Engineer: The target is a tetratricopeptide repeat protein from a candidate division WOR-3 bacterium: MCPKKSSKEQISGYSNEELFEYFKEALFESNFDFAEKCINELLRRVETNQVKSEEEKLMYYKGMGVFQEMINNEELAREYFLKALEIKPDDEEVLNHLRKLSGLETQGE

The starting design is a 68-residue minibinder: NNLAKGRPLTIDELRSIVYLVADDAAFRTEKENEDAGAGLQALVKREAEMIKETIKAEGDAILDALEQ

Here is the predicted structure of the unmutated complex.
């Protein structure tokens, strides 16, 4: 008998597309426990070279940044937005997030 | 927390999630068509960008209206 069955093993069975879809749905629902499981697995795949596209890596770093912002982990959010800028230095969405985190945001006027 | 539904989201938070949706839609469009020939690959990339910008613009319009 397999020594364990866990939600992490179930998570590992989903495709990248399914995990990111579930992640975004969980964020809409404020289901942060499940959102965390989804995005953590995606980033594990990035760190273990299972994600081929730089555009896909960018998406997952931005997703983690947004998630950490939403749960008030500003230091971790900043870390992942900076990783996103390493891929695309002119990403205006990421720059806006970093400005907000640093208190340099202009609130429109 | 472990609740099935959590706190209400702010408009800025909703906007951030809509932008993730837009990024994903553009990426999936390019991935689904990655076998296209060289000439079609440029067209697919243009279409993916248009999809991304359309989703962002429609999301912004809805969310800006809700802030009224």
């Amino acid at each position: 008998m397999c020594p364990k069955k866990s939600s992490k093993e179930q998570i590992s069975g989903y495709s990248n597309e399914e995990l990111f879809e579930y992640f975004k749905e969980a964020l809409f629902e404020s289901n942060f426990d499940f959102a965390e499981k989804c995005i953590n697995e995606l980033l594990r795949r990035v760190e273990t070279n299972q994600v081929k596209s730089e555009e896909e890596k960018l998406m997952y770093y931005k997703g983690m940044g947004v998630f950490q912002e939403m749960i008030n982990n500003e230091e971790l959010a900043r870390e992942y937005f900076l990783k996103a800028l390493e891929i695309k230095p002119d990403d205006e969405e990421v720059l806006n997030h970093l400005r907000k985190l640093s208190g340099l945001e202009t609130q429109g006027e | 927390n472990n609740l099935a539904k959590g706190r209400p989201l702010t408009i800025d938070e909703l906007r951030s999630i809509v932008y993730l949706v837009a990024d994903d839609a553009a990426f999936r469009t390019e991935k689904e068509n990655e076998d296209a020939g060289a000439g079609l690959q440029a067209l697919v990339k243009r279409e993916a960008e248009m999809i991304k910008e359309t989703i962002k613009a429609e999301g912004d319009a809805i969310l800006d209206a809700l802030e009224q």

Where do they meet?

Analyst: The binder's first helix and the loop before it lie across a mostly helical surface. There the target offers hydrophobic Phe20, Leu27, Phe28, Met59, Val66 and Met70, bordered by charged Lys24, Lys62, Glu93 and Lys100. All structures and binding changes here are computed predictions, not observations. Each trial is compared with the parent, the best design up to that point.

Engineer: The first trial makes Glu13Phe and Tyr19Asn in the binder. Glu13 rests against the target's Met70, and Tyr19 against its Glu93. Will these changes let the binder engage more strongly?

Analyst: No, far less strongly, by prediction. Phe13 reaches target Glu69 as well as Met70, and Asn19 still meets Glu93. But binder Arg7 loses its hydrogen bonds to target Ser30 and Met70, and binder Lys56 its salt bridge to Glu93. The bulky ring may displace the loop, though either change could be responsible.

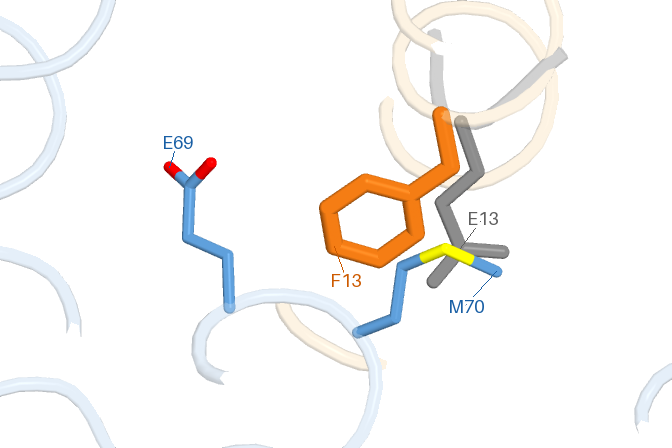
Glu13Phe beside target Glu69 and Met70, with the old side chain gray, the new one orange and target residues blue. These views use one predicted model apiece and draw its polar contacts as dashes; the discussion ignores those that don't recur across predictions.

Engineer: Take Arg7Met with Leu20Ile. Binder Arg7 lies on target Phe32 and hydrogen-bonds to Ser30 and the Met70 backbone. Binder Leu20 nestles among target Phe20, Lys24, Lys62, Gly63 and Val66. Is this variant a stronger binder than the parent?

Analyst: No, it is predicted to be weaker. Met7 keeps only the backbone bond to Ser30, and Ile20 no longer reaches Lys62 or Gly63. Methionine lacks arginine's side-chain hydrogen-bond donors, and isoleucine branches closer to the backbone than leucine, so both may contribute.

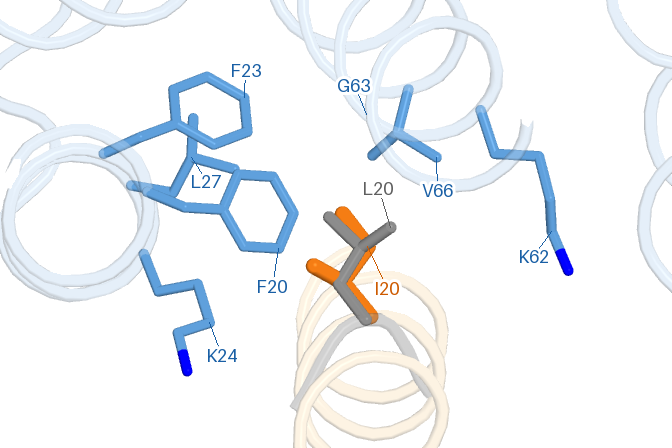
Leu20Ile among target Phe20, Lys24, Lys62, Gly63 and Val66.

Engineer: Binder Ala4, in the loop, has no lasting target contact, while Asp12 forms a salt bridge with target Lys100. Could Ala4Lys and Asp12Ser cost some grip?

Analyst: No, the modelled grip stays about as before, and the parent is kept. Lys4 brushes target Ser30 and Phe32, and Ser12 hydrogen-bonds to Lys100. A neutral polar partner may be enough for that lysine.

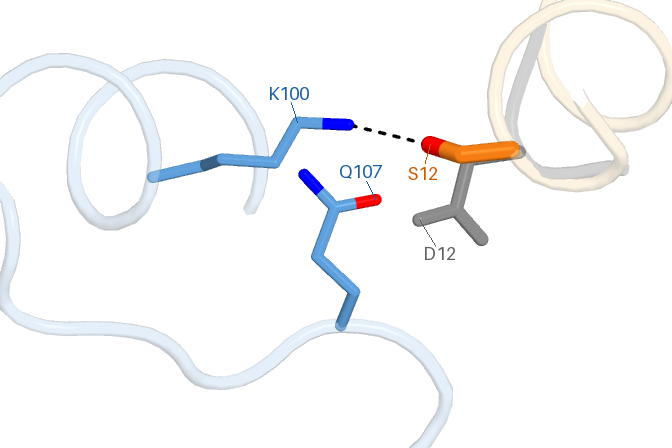
Asp12Ser with target Lys100 and Gln107.

Engineer: Binder Glu13 leans on target Met70, and Val21 just grazes target Lys24 and Phe28. Will Glu13Ile and Val21Phe strengthen engagement?

Analyst: No, predicted engagement is far weaker. The variant has no reliable placement on the target, so contacts cannot explain the loss. A ring at position 21 might crowd the helix, but Ile13 is equally suspect.

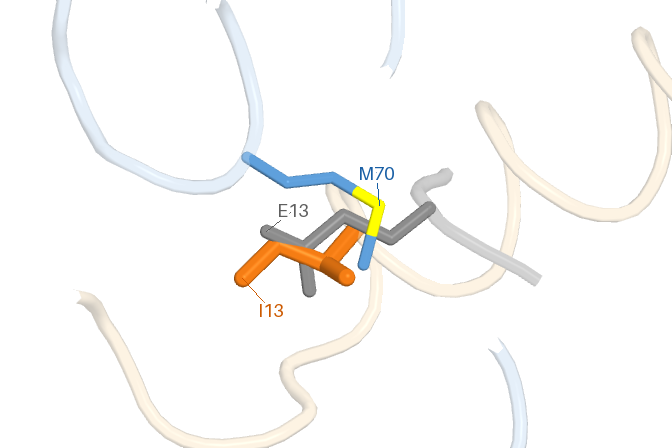
Glu13Ile near target Met70.

Engineer: Binder Leu9 sits on target Phe28 and Met70. Binder Asp23 touches target Met59 and pairs with Lys62, close to the like charge of Glu93. Does Leu9Met with Asp23Glu make a stronger binder?

Analyst: No, a weaker one, as computed. Both new residues keep the old contacts, but Glu23 also approaches target Asp91. Binder Arg7 loses its bond to target Ser30, while binder Arg28 gains a salt bridge to target Glu21. Extra repulsion from the longer acid or a disturbed loop could account for the decline.

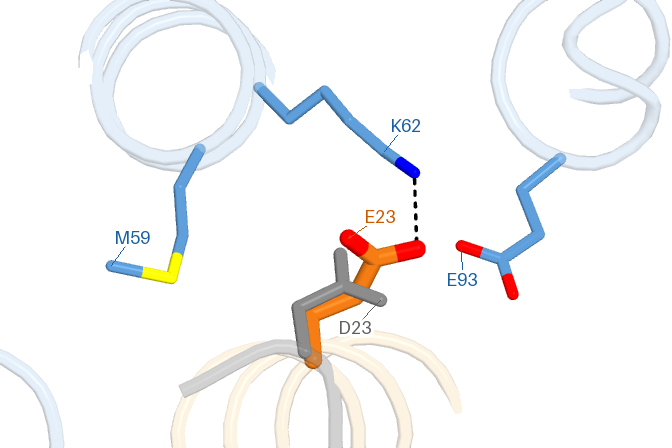
Asp23Glu with target Met59, Lys62 and Glu93.

Engineer: Binder Leu20 occupies the pocket between target Phe20 and Val66, and Lys56, on the second helix, forms a salt bridge with target Glu93. Could Leu20Tyr and Lys56His loosen the grip?

Analyst: Yes, the predicted grip loosens greatly, and the binding arrangement becomes uncertain. Tyrosine may be too large for that pocket, although the histidine's share is unknown.

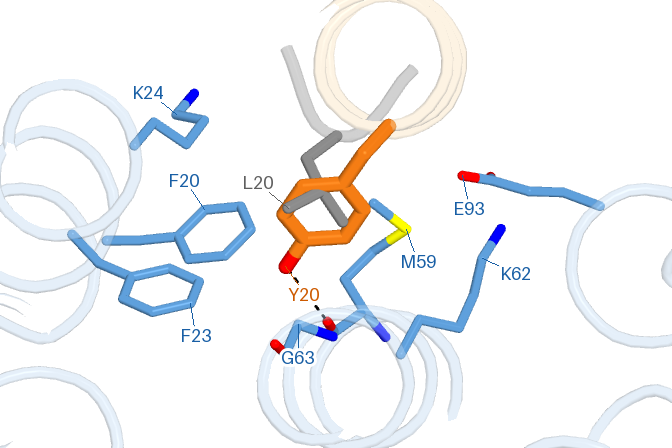
Leu20Tyr with target Phe20, Phe23, Lys24, Lys62 and Gly63.

Engineer: Binder Lys5 has no regular partner on the target, and Lys56 pairs with target Glu93. Will Lys5Arg and Lys56Tyr make engagement stronger?

Analyst: No, it is expected to be about as strong, so the parent stays. Arg5 settles against target Asn31, Tyr56 hydrogen-bonds to Glu93, and binder Ser16 gains a hydrogen bond to target His97. These may simply make up for the lost salt bridge.

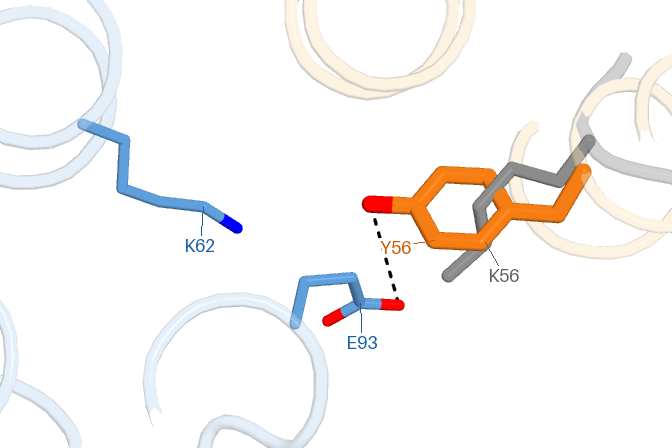
Lys56Tyr with target Lys62 and Glu93.

Engineer: Consider Leu9Ile and Leu20Phe. Binder Leu9 covers target Phe28 and Met70, and Leu20 fills the pocket by target Gly63. Is this a stronger binder?

Analyst: No, far weaker in the prediction, with no trustworthy bound structure. Both changes preserve hydrophobicity, which points to shape as the problem. As with tyrosine, a ring at position 20 may not fit, though Ile9 could also matter.

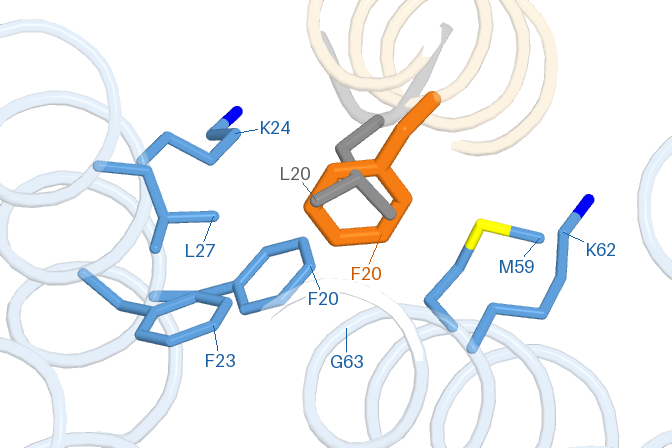
Leu20Phe with target Phe20, Phe23, Leu27, Met59 and Gly63.

Engineer: Binder Ile17 presses on target Leu27, Phe28 and Met70, while Lys5 is free. Could Lys5His and Ile17Val cost grip?

Analyst: No, the computed grip is much the same, and neither change is kept. Val17 holds the same partners, and His5 meets target Asn31. Binder Leu9 moves from target Phe28 to Ser30, while binder Val21 closes onto Phe28. The patch seems able to repack around a smaller branched residue.

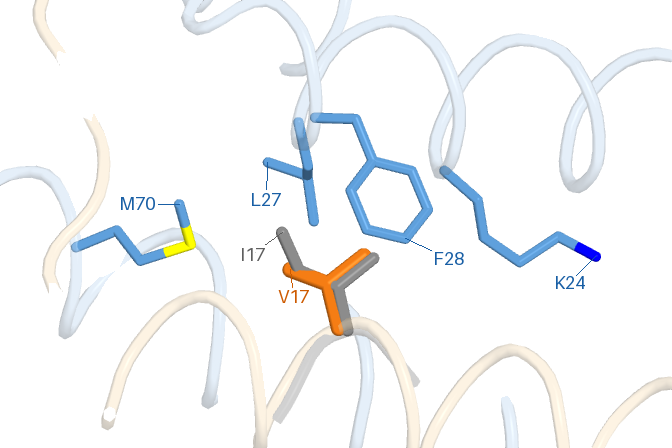
Ile17Val with target Lys24, Leu27, Phe28 and Met70.

Engineer: Now Lys5Arg comes with Asp23Leu. Binder Lys5 has no fixed contact, and Asp23 lies by target Met59, between attractive Lys62 and repulsive Glu93. Will the binder engage more strongly?

Analyst: No, about as strongly, by prediction, so the parent stands. Arg5 skims target Glu29 and Ser30. Leu23 lies against Met59 and Lys62, and binder Lys56 loses its bridge to Glu93. Nonpolar contact and relief from repulsion may offset the missing salt bridges.

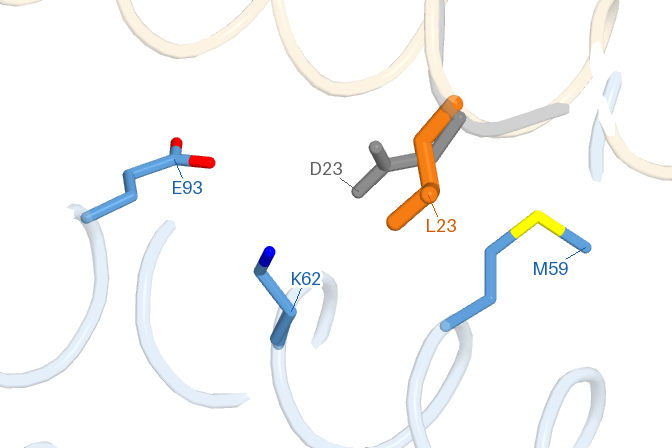
Asp23Leu with target Met59, Lys62 and Glu93.

Engineer: What about Asp23Leu with Thr29Ile? Binder Asp23 has its bridge to target Lys62, and Thr29, in the first helix, makes no sustained target contact. Is that a stronger binder?

Analyst: Yes, it is predicted to be stronger, and it becomes the parent with both changes. Leu23 again meets target Met59 and Lys62, and the bridge from binder Lys56 is again lost. Binder Val21 now rests on target Phe28, while Ile29 stays off the target. Since Leu23 brought no gain alongside Arg5, Ile29 may be helping, perhaps by steadying the helix, but it is not tested alone.

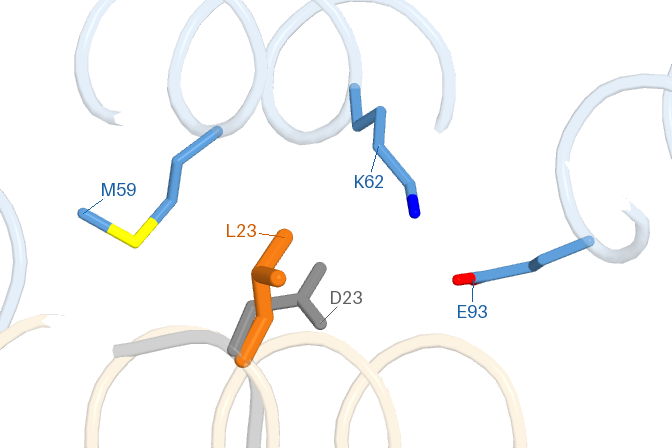
Asp23Leu beside target Met59, Lys62 and Glu93.

Engineer: In this parent, binder Glu13 still touches target Met70, and Val18 has no persistent target contact. Could Glu13Asp and Val18Ser cost grip?

Analyst: Yes, the modelled grip loosens. Asp13 keeps Met70 and Ser18 stays clear of the target, but binder Val21 slips off target Phe28. Aspartate favors a helix less than glutamate does, and serine removes hydrophobic bulk, so the helix may be less well supported.

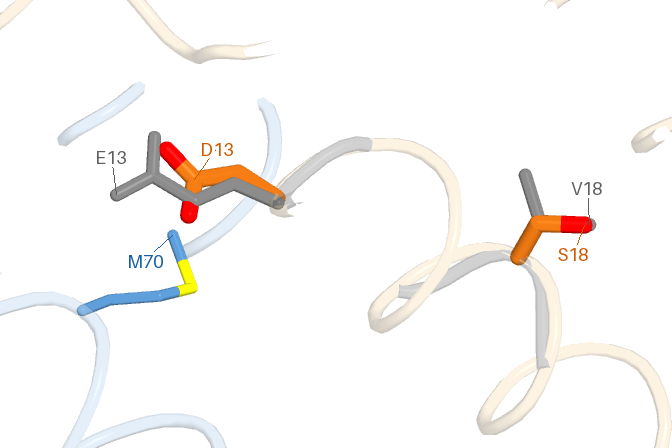
Glu13Asp and Val18Ser, with target Met70.

Engineer: Binder Leu20 sits in its pocket beside target Phe20, and Glu30 lies near the like charge of target Glu55. Will Leu20Gln and Glu30Asp strengthen engagement?

Analyst: No, predicted engagement falls sharply, and no dependable docking emerges. Glutamine is near leucine in size, but burying its polar amide is probably costly. Asp30 may contribute too.

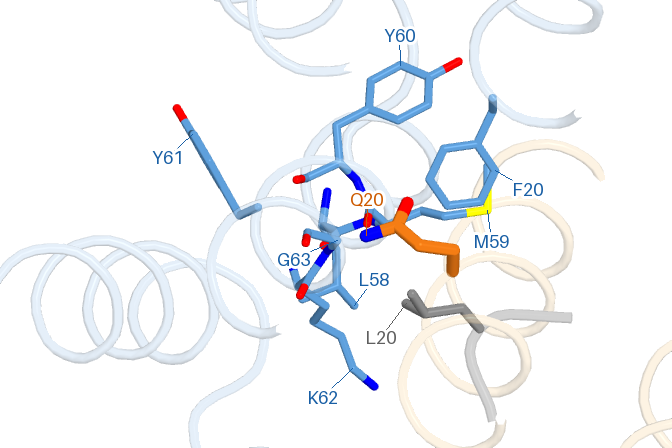
Leu20Gln, with the variant laid onto the earlier design's pose, near target Phe20, Met59, Lys62 and Gly63.

Engineer: Binder Glu13 contacts target Met70, and Leu23 contacts target Met59 and Lys62. Does Glu13Asp with Leu23Pro give a stronger binder?

Analyst: No, a far weaker one is expected, and its position on the target is unresolved. Proline lacks the backbone hydrogen-bond donor a helix needs, so it plausibly distorts the main binding helix. Asp13 also featured in an earlier loss.

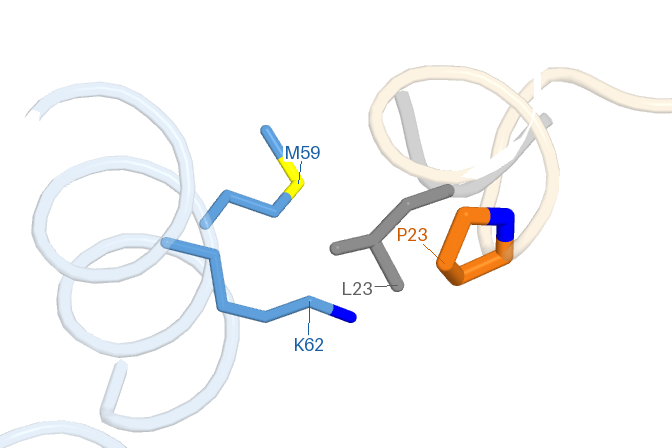
Leu23Pro with target Met59 and Lys62.

Engineer: Binder Lys5 now lightly brushes target Ser30, and Leu20 spans the pocket from target Phe20 to Lys62 and Gly63. Could Lys5Arg and Leu20Ile cost grip?

Analyst: Yes, the computed grip loosens a great deal, and the binder shifts. Ile20 touches target Phe20, Phe23 and Val66, losing Lys24, Lys62 and Gly63, while Arg5 grazes target Glu29. Binder Leu9 and Glu13 move onto target Phe32, as binder Arg7 loses Phe32 and Met70 and binder Asp12 parts from Lys100. Arg5 was tolerated in other pairings, so isoleucine's shape is the likelier cause.

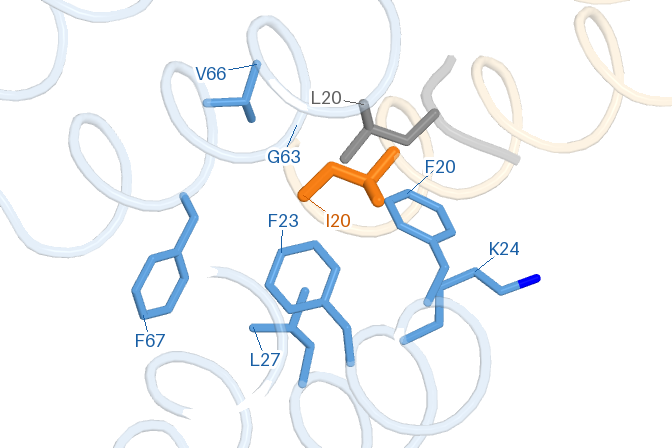
Leu20Ile with target Phe20, Phe23, Gly63 and Val66.

Engineer: Binder Leu23 lies on target Met59 and Lys62, and Gly37, in a loop, has no stable target contact. Will Leu23Asp and Gly37Pro let the binder engage more strongly?

Analyst: Yes, more strongly, by prediction, and both changes carry forward. Asp23 keeps Met59 and restores the salt bridge to Lys62, along with the proximity to Glu93. Pro37 stays away from the target and may stiffen its loop. The contacts cannot apportion the gain.

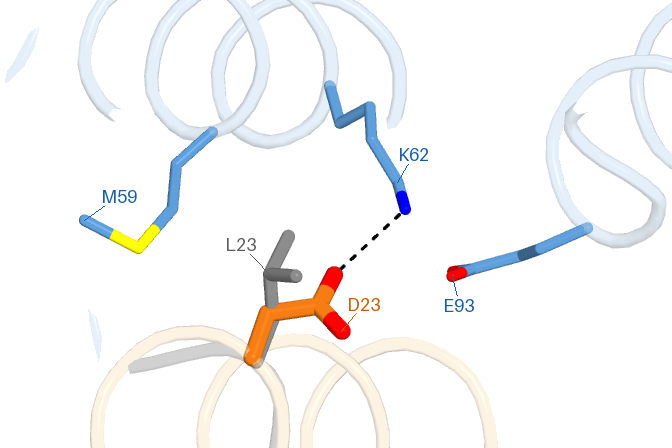
Leu23Asp with target Met59, Lys62 and Glu93.

Engineer: Which design is best overall?

Analyst: That last variant: NNLAKGRPLTIDELRSIVYLVADDAAFRIEKENEDAPAGLQALVKREAEMIKETIKAEGDAILDALEQ

It is predicted to bind far better than the start, with a confidently modelled interface. Because position 23 has returned to aspartate, it differs only by Thr29Ile and Gly37Pro. Neither residue touches the target, which suggests that they help by supporting the binder's own shape.

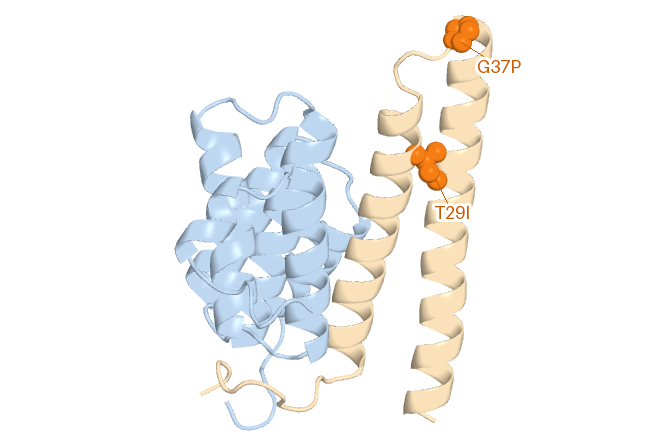
The whole final complex, target pale blue and binder pale orange, with side chains that differ from the start as orange spheres.

Engineer: So what does this target want from a binder?

Analyst: The predictions favor leucine at binder position 20, in the pocket by target Phe20, Gly63 and Val66. Every variant with an aromatic, polar or beta-branched replacement fares worse, although each carries a second change. They favor aliphatic side chains at binder positions 9, 14, 17 and 21 over the target's Leu27, Phe28 and Met70 patch, with isoleucine or valine at 17. Binder Arg7 holding the loop, Glu13 against target Met70 and Phe27 against target Met59 are worth preserving.

Binder position 23 accepts aspartate or leucine beside target Lys62, and positions 12 and 56 tolerate neutral hydrogen-bonding residues. The predictions argue against glutamate at 23, proline within the binding helix and extra bulk at 13 or 21. Away from the interface, they favor Ile29 together with Pro37.